# Sequence variants of a minibinder against a bacterial ACT domain-containing protein

Target, a bacterial ACT domain-containing protein: MTRALRFSRVPGSFAISRLAAHAAVPEWALRGLFFSVTSTGEELSIVCAGAQVPAEIVHENGWACLKLHGPFPFSETGILASFVRPLSERAIPIFAVSTFDTDYVLVKEEWVEKAVQALREAGHEEAQGQNP

Starting binder, 75 residues: GKYEKEDDVEYEAEEREGDKLVAGSYRKKNGLAHARFPVFDLKTGEEIPGVYNATFTPDNADEQFRHVLKVLAKQ

Predicted starting complex, target first:
Amino acid sequence: MTRALRFSRVPGSFAISRLAAHAAVPEWALRGLFFSVTSTGEELSIVCAGAQVPAEIVHENGWACLKLHGPFPFSETGILASFVRPLSERAIPIFAVSTFDTDYVLVKEEWVEKAVQALREAGHEEAQGQNP
Amino acid sequence: GKYEKEDDVEYEAEEREGDKLVAGSYRKKNGLAHARFPVFDLKTGEEIPGVYNATFTPDNADEQFRHVLKVLAKQ
Repeated sequence: MTRALRFSRVPGSFAISRLAAHAAVPEWALRGLFFSVTSTGEELSIVCAGAQVPAEIVHENGWACLKLHGPFPFSETGILASFVRPLSERAIPIFAVSTFDTDYVLVKEEWVEKAVQALREAGHEEAQGQNP
Repeated sequence: GKYEKEDDVEYEAEEREGDKLVAGSYRKKNGLAHARFPVFDLKTGEEIPGVYNATFTPDNADEQFRHVLKVLAKQ
């Protein structure tokens, strides 16, 4: 049996943006209560609230964000895989963000109810009282 | 690096603007720097809820880390 994970929905609607490699992280990316920034030698990838992304930036709006409740030690394996497998089995597209403490999985808003149901059917538990 | 087992070494810095403190840290592991930026309201002493995450390549990690610290503190 896969370990039962707890998760919750992060309030808000998110965007995934792509900027040039080694670009300085822009101020708009860092506003609000949630961001994830990944700077590589090939791109600057940003997850933040969609309303703050300038129109000229290459981005995709309309993402809901699911938080896995951690923390998980770096040595623990299979956590993200077991969480996203039910989504993959139902062909739900995802965008995953790993942080120091845990993982977040973004799904398009039109799929979020199907995603939550799939996670519950796999034995995972949505947390009650998702307050900011 | 002179320490082969320094994957868990945590680099820390703070940036303060008025009553706002950003107490950031990053850890270099496997060619990447993984950073977090907890934010505190100094009037209350409480951490402001939020998830502030970044991952940088090692060649610009400290520069980007310090940039994010300063921007967050001024917001």

The target site comprised the strand from F34 to S39, the flanking loop residues R31 to L33, T40 and G41, and a neighbouring stretch with A23 to V25 in a loop and E27 and L30 in a helix. S98, T99, Y104, N131 and P132 completed it.

All structures and binding outcomes were estimated computationally, and none was measured. Mutations refer to the binder. Each variant was made from, and compared with, the best design up to that point, termed the incumbent.

## 1. L32R+R36N+V68I

Binder L32 and R36 lay in the third strand and V68 in the helix. Their contacts were unknown because the starting design could not be placed reliably on the target. Predicted binding went up, and all three mutations were carried forward. I68 packed against target L30, while R32 and N36 made no persistent contact. A larger hydrophobic side chain plausibly suited L30, but the combined change did not show which mutation mattered.

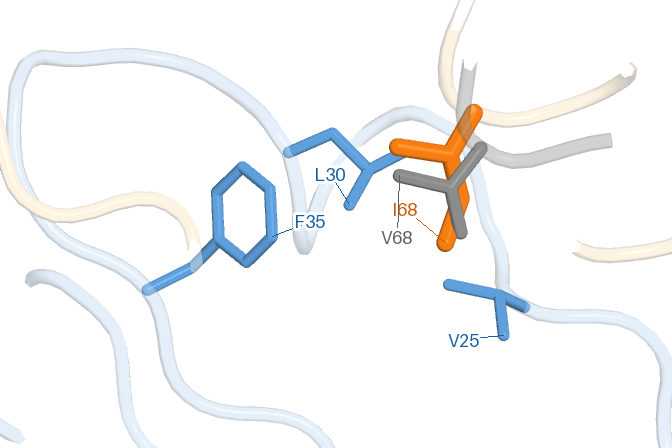
V68I near target V25, L30 and F35, with the old side chain in gray, the new one in orange and target residues in blue. These views use one predicted model apiece and draw its polar contacts as dashes; some don't hold up in repeat predictions, and the text doesn't count them.

## 2. Q75E

The binder's C-terminal Q75 hydrogen-bonded to the backbone of target L30 and lay against R31. With Q75E in place, the binder was predicted to underperform the incumbent, and it no longer had a well-defined pose. Glutamate lacks the amide hydrogen-bond donor of glutamine and would bring negative charge near target E27, either of which may have contributed.

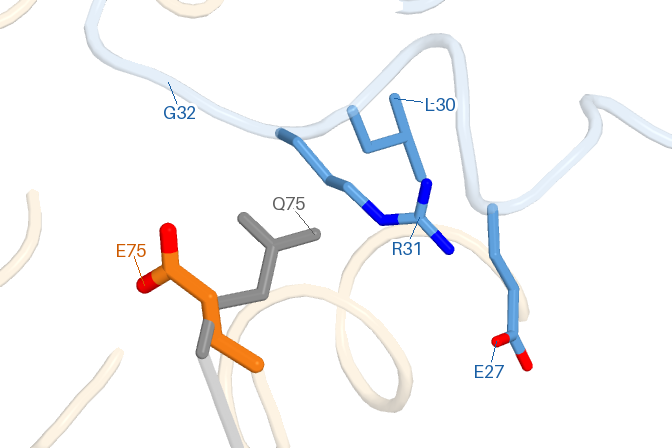
Q75E with target E27, L30, R31 and G32.

## 3. L72M

L72, in the binder helix, packed against target F35. L72M was computed to enhance affinity and was kept. M72 also contacted F35, and binder F37 now joined it there, while the Q75 hydrogen bond moved from the backbone of target L30 to that of E27. The flexible, unbranched methionine may have allowed a closer fit around the aromatic ring.

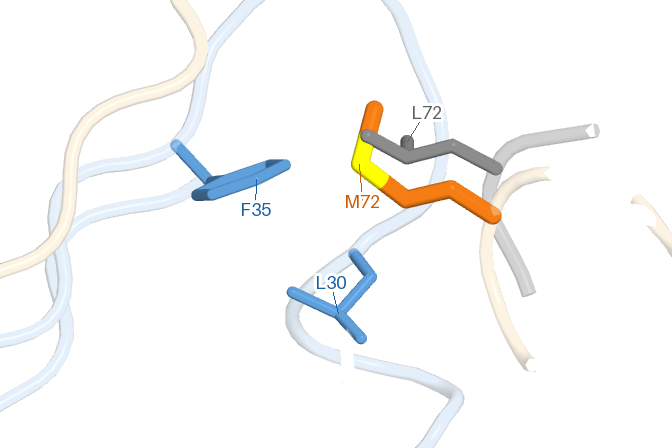
L72M with target L30 and F35.

## 4. V51T

V51, in the binder's sixth strand, formed backbone hydrogen bonds with target L33 and F35 and packed against F34, Y104 and P132. The calculation gave much weaker binding for V51T. T51 kept the backbone pairing and the F34 and Y104 contacts but lost P132, while binder Y52 gained a hydrogen bond to the backbone of target G32. Threonine is nearly the shape of valine, so the likely cost was a hydroxyl in a largely nonpolar pocket.

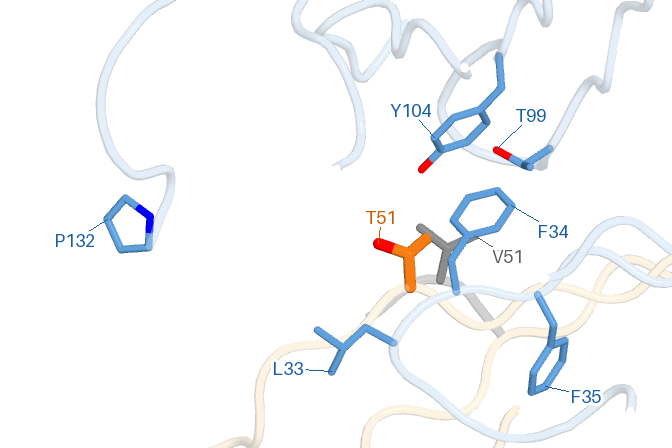
V51T with target L33, F34, F35, T99, Y104 and P132.

## 5. Q75M

In the incumbent, Q75 hydrogen-bonded to the backbone of target E27 and touched R31. Predicted binding went down with Q75M. Methionine packed against target E27, L30 and R31 without the hydrogen bond. Binder R32 also reached target T40, and M72 reached L30. The added packing apparently did not make up for the missing amide, a group that glutamate had lacked too.

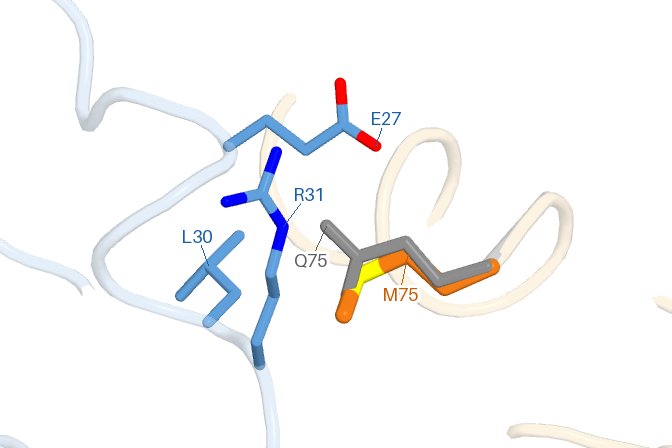
Q75M with target E27, L30 and R31.

## 6. Q64E

Q64, in the binder helix, only grazed target A23, A24 and V25. The Q64E variant was predicted to outbind the incumbent and replaced it. E64 retained just a faint contact with V25 and had no evident charged partner on the target, so the contacts did not explain the gain.

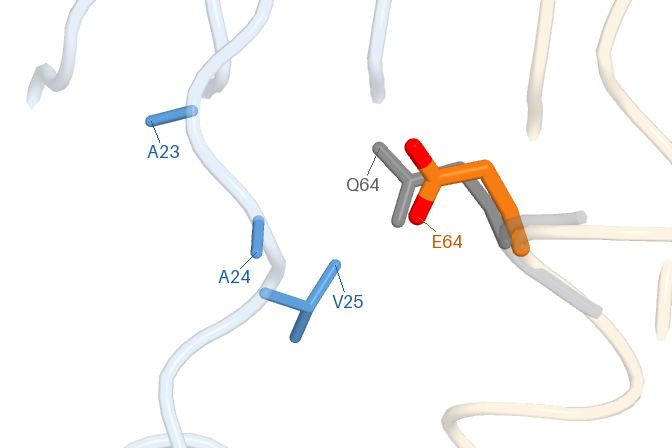
Q64E with target A23, A24 and V25.

## 7. K2N

K2, in the binder's N-terminal loop, had no lasting contact with the target. K2N was approximately affinity-neutral in the model and was not adopted. N2 likewise stayed clear of the target, consistent with a position outside the interface.

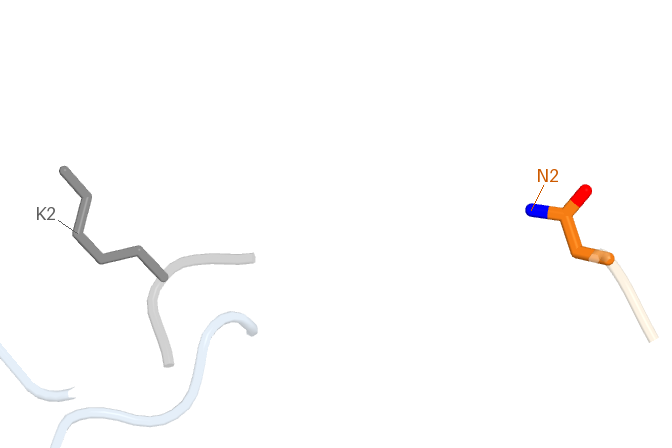
K2N, with the earlier binder superposed on the new pose and no target residue near enough to draw.

## 8. M72L

M72 rested against target F35, and this mutation restored the starting leucine. Computed binding was much weaker. L72 still touched F35, but binder F37 no longer did. This mirrored variant 3 and supported the inference that methionine let both binder residues settle against the ring.

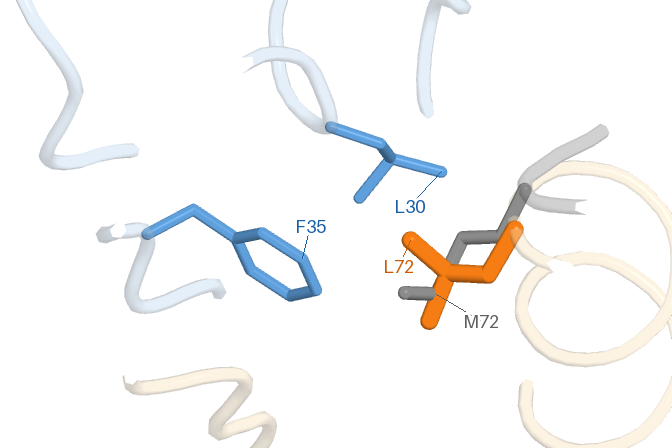
M72L with target L30 and F35.

## 9. T57W

T57, in the loop after the binder's sixth strand, packed against target T40. Predicted binding fell sharply with T57W. W57 kept that contact and added a backbone hydrogen bond with target S39, so no lost interaction accounted for the result. The bulky indole may have been hard to accommodate at the end of the strand.

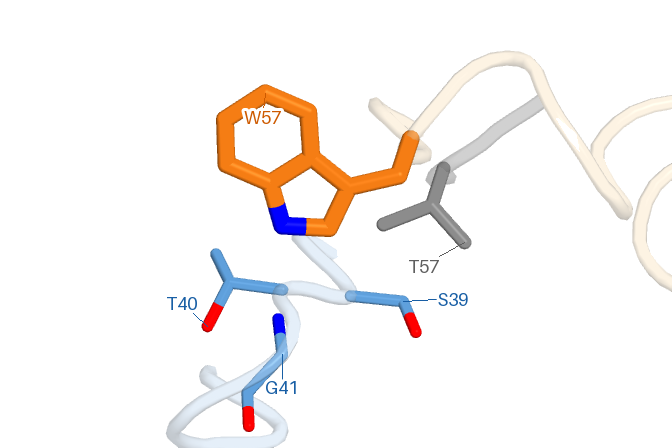
T57W with target S39, T40 and G41.

## 10. V71Y

V71, in the binder helix, lay against target E27 and L30. With V71Y, the binder was expected to fall far short of the incumbent. Y71 kept both contacts and hydrogen-bonded to target R31 and the E27 backbone, but binder Q75 lost its own bond to that backbone. The large ring probably displaced the glutamine and disturbed the seating of the helix.

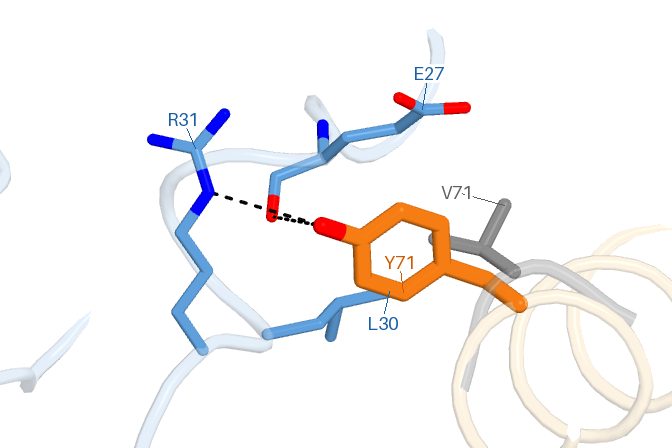
V71Y with target E27, L30 and R31.

## 11. N53L

N53, in the binder's sixth strand, paired through its backbone with target F35 and V37. N53L was predicted to reduce affinity. The pairing survived, and L53 packed against target S36 and T99. These hydroxyl-bearing neighbours were probably better matched by a polar amide than by leucine.

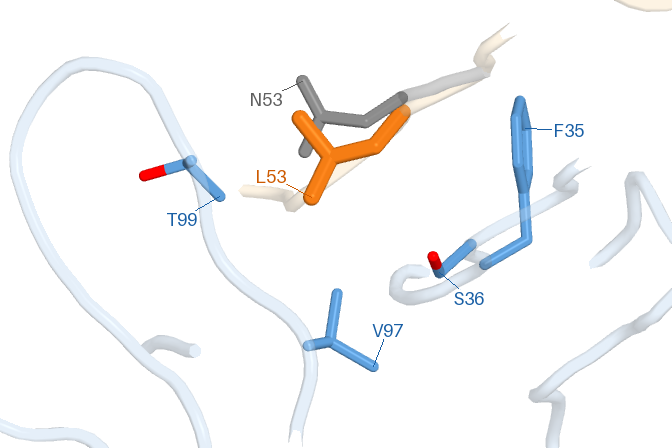
N53L with target F35, S36, V97 and T99.

## 12. K2E

Binder K2 remained without a stable target contact, and this mutation reversed its charge. Computed binding was essentially unaltered, and the incumbent stood. E2 did not engage the target either. Together with K2N, this suggested that charge mattered little here.

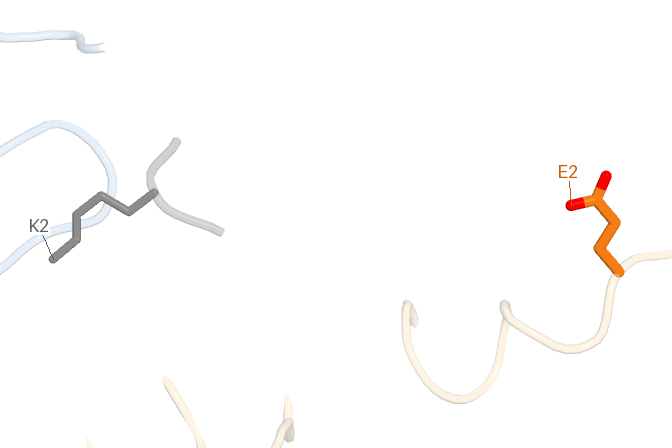
K2E, with the earlier binder superposed on the new pose and no target residue within drawing range.

## 13. I68L

I68, in the binder helix, packed against target V25 and L30. Predicted binding dropped steeply with I68L, and the variant could not be positioned with confidence. Leucine has the same volume as isoleucine but branches one carbon farther from the backbone, which pointed to shape as the likely cause.

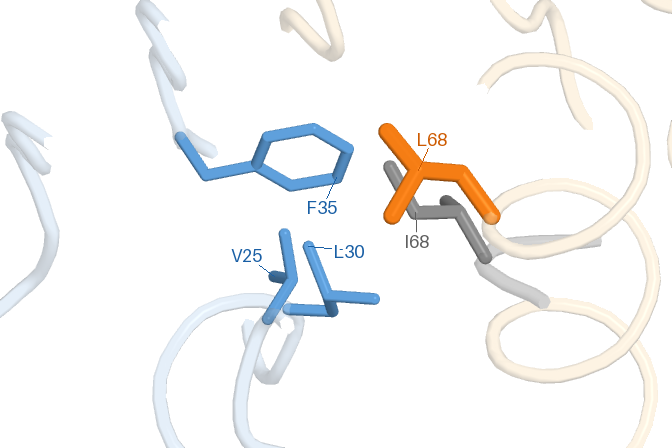
I68L with target V25, L30 and F35.

## 14. M72T

Binder M72, which contacted target F35, was replaced by threonine. The variant was predicted to underperform the incumbent by a wide margin and yielded no reliable pose. Short and polar, threonine presumably could not cover F35 as methionine did.

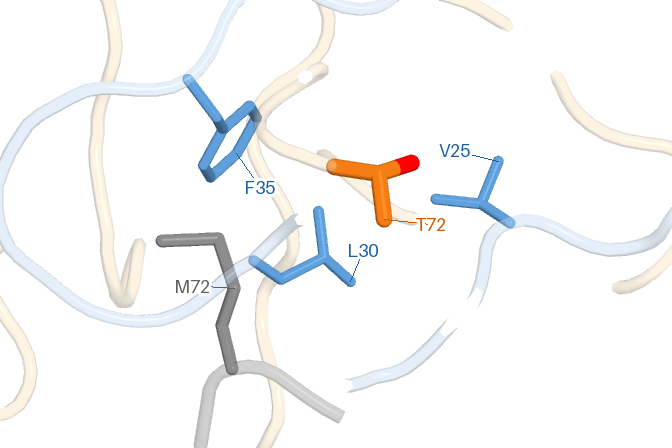
M72T, with the variant superposed on the earlier design's pose, beside target V25, L30 and F35.

## 15. Y52R

Y52, in the binder's sixth strand, packed against target L33 and F35. Y52R was modelled as affinity-enhancing and became the incumbent. R52 kept the F35 contact and gave up L33. Arginine can lay its aliphatic stem or guanidinium group against an aromatic ring, but the contacts alone did not show why it surpassed tyrosine.

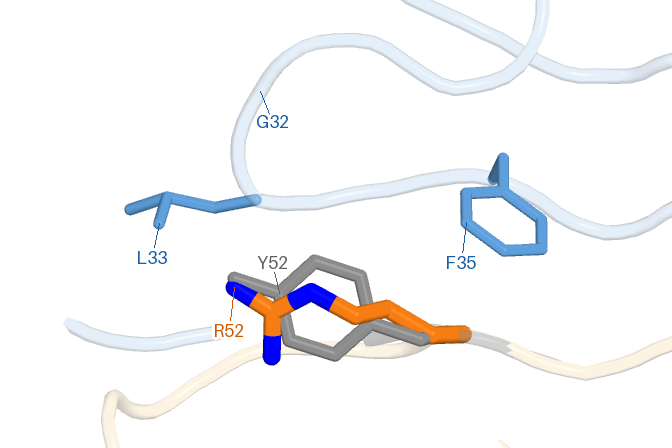
Y52R with target G32, L33 and F35.

## 16. V51I

Binder V51 was backbone-paired with target L33 and F35, with its side chain against F34, Y104 and P132. Computed binding was far weaker for V51I. I51 contacted F34, T99 and Y104 but lost P132 and the backbone bond to L33, although binder R52 now touched L33. The extra carbon may have pushed this end of the strand away. With V51T, this suggested a pocket selective for both size and nonpolar character.

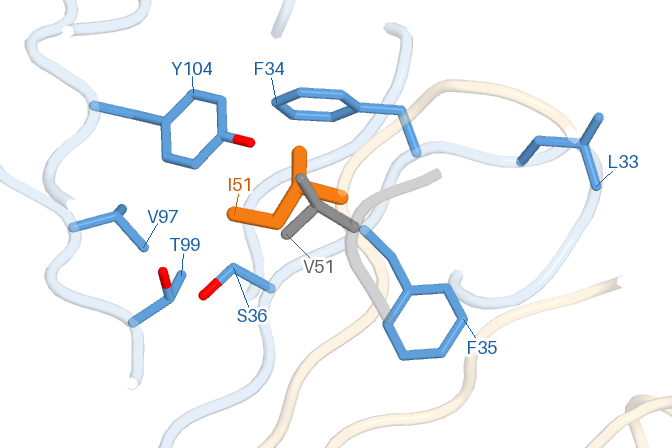
V51I with target L33, F34, F35, S36, V97, T99 and Y104.

## 17. I68L

I68L was tested again, now in the binder carrying R52, where I68 still lay against target V25 and L30. Predicted binding went down substantially. This time a pose was obtained, with L68 touching the same residues and binder N53 gaining a hydrogen bond to the target F35 backbone. However, binder F37 lost contact with F35, and binder H67 lost its hydrogen bond to the target V25 backbone. Leucine's shape may have shifted the helix enough to disturb surrounding interactions.

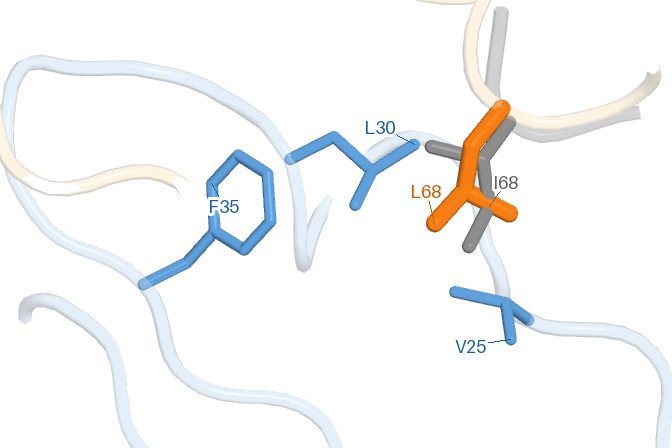
I68L in the R52 background, with target V25, L30 and F35.

## 18. I68V

Binder I68, packed against target V25 and L30, was returned to the starting valine. The variant was predicted to roughly match the incumbent, which was retained. V68 made the same contacts. Valine and isoleucine both branch at the β-carbon, unlike leucine, so branching appeared to matter more than size. The result also cautioned against crediting V68I with the gain in variant 1.

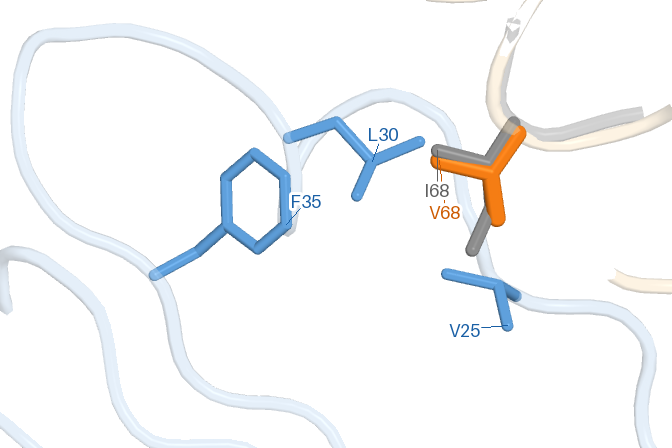
I68V with target V25, L30 and F35.

## Final design and interface requirements

The best design carried L32R+R36N+Y52R+Q64E+V68I+L72M. It had a confidently modelled interface and was predicted to bind far better than the starting design.

Final binder: GKYEKEDDVEYEAEEREGDKLVAGSYRKKNGRAHANFPVFDLKTGEEIPGVRNATFTPDNADEEFRHILKVMAKQ

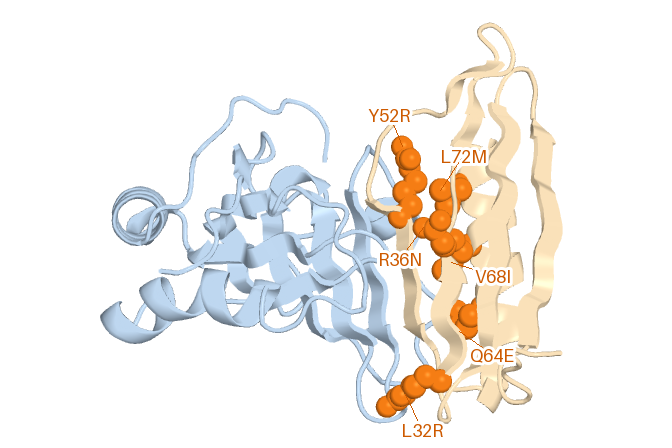
The final complex, with the target in pale blue, the binder in pale orange and side chains that differ from the start as orange spheres.

The predictions favored a binder that paired a strand with the target's strand and laid a helix against the adjacent surface. Binder V51, N53 and T55 formed backbone hydrogen bonds along target L33, F35, V37 and S39. Position 51 called for valine against target F34, Y104 and P132, with both a polar and a slightly larger replacement faring much worse. At 53, asparagine, which hydrogen-bonded to target S36 in the final model, was preferred to leucine. At 57, threonine beside target T40 was preferred to tryptophan. Binder P49, A54 and T55 packed against target N131, V37 and T38, respectively, but were not varied.

Target F35 was a hub, contacted by binder F37, R52 and M72. The predictions favored flexible, hydrophobic methionine at 72 over leucine or threonine, and arginine at 52 over tyrosine. Against target V25 and L30, they favored a β-branched hydrophobic residue at binder 68, either isoleucine or valine, and compact valine over tyrosine at 71. Binder H67 and Q75 flanked this packing with hydrogen bonds to the backbone of target V25 and E27, and glutamine at 75 outperformed both glutamate and methionine. Glutamate was favored at binder 64 for unclear reasons, while position 2 tolerated both substitutions tried.

The changes to avoid, on these predictions, were added bulk at 51, 57 or 71, polarity at 51 or 72, leucine at 53, 68 or 72, and loss of the amide at 75. Several disfavored variants gained contacts, so fitting the existing strand pairing and helix packing appeared more valuable than touching more of the target.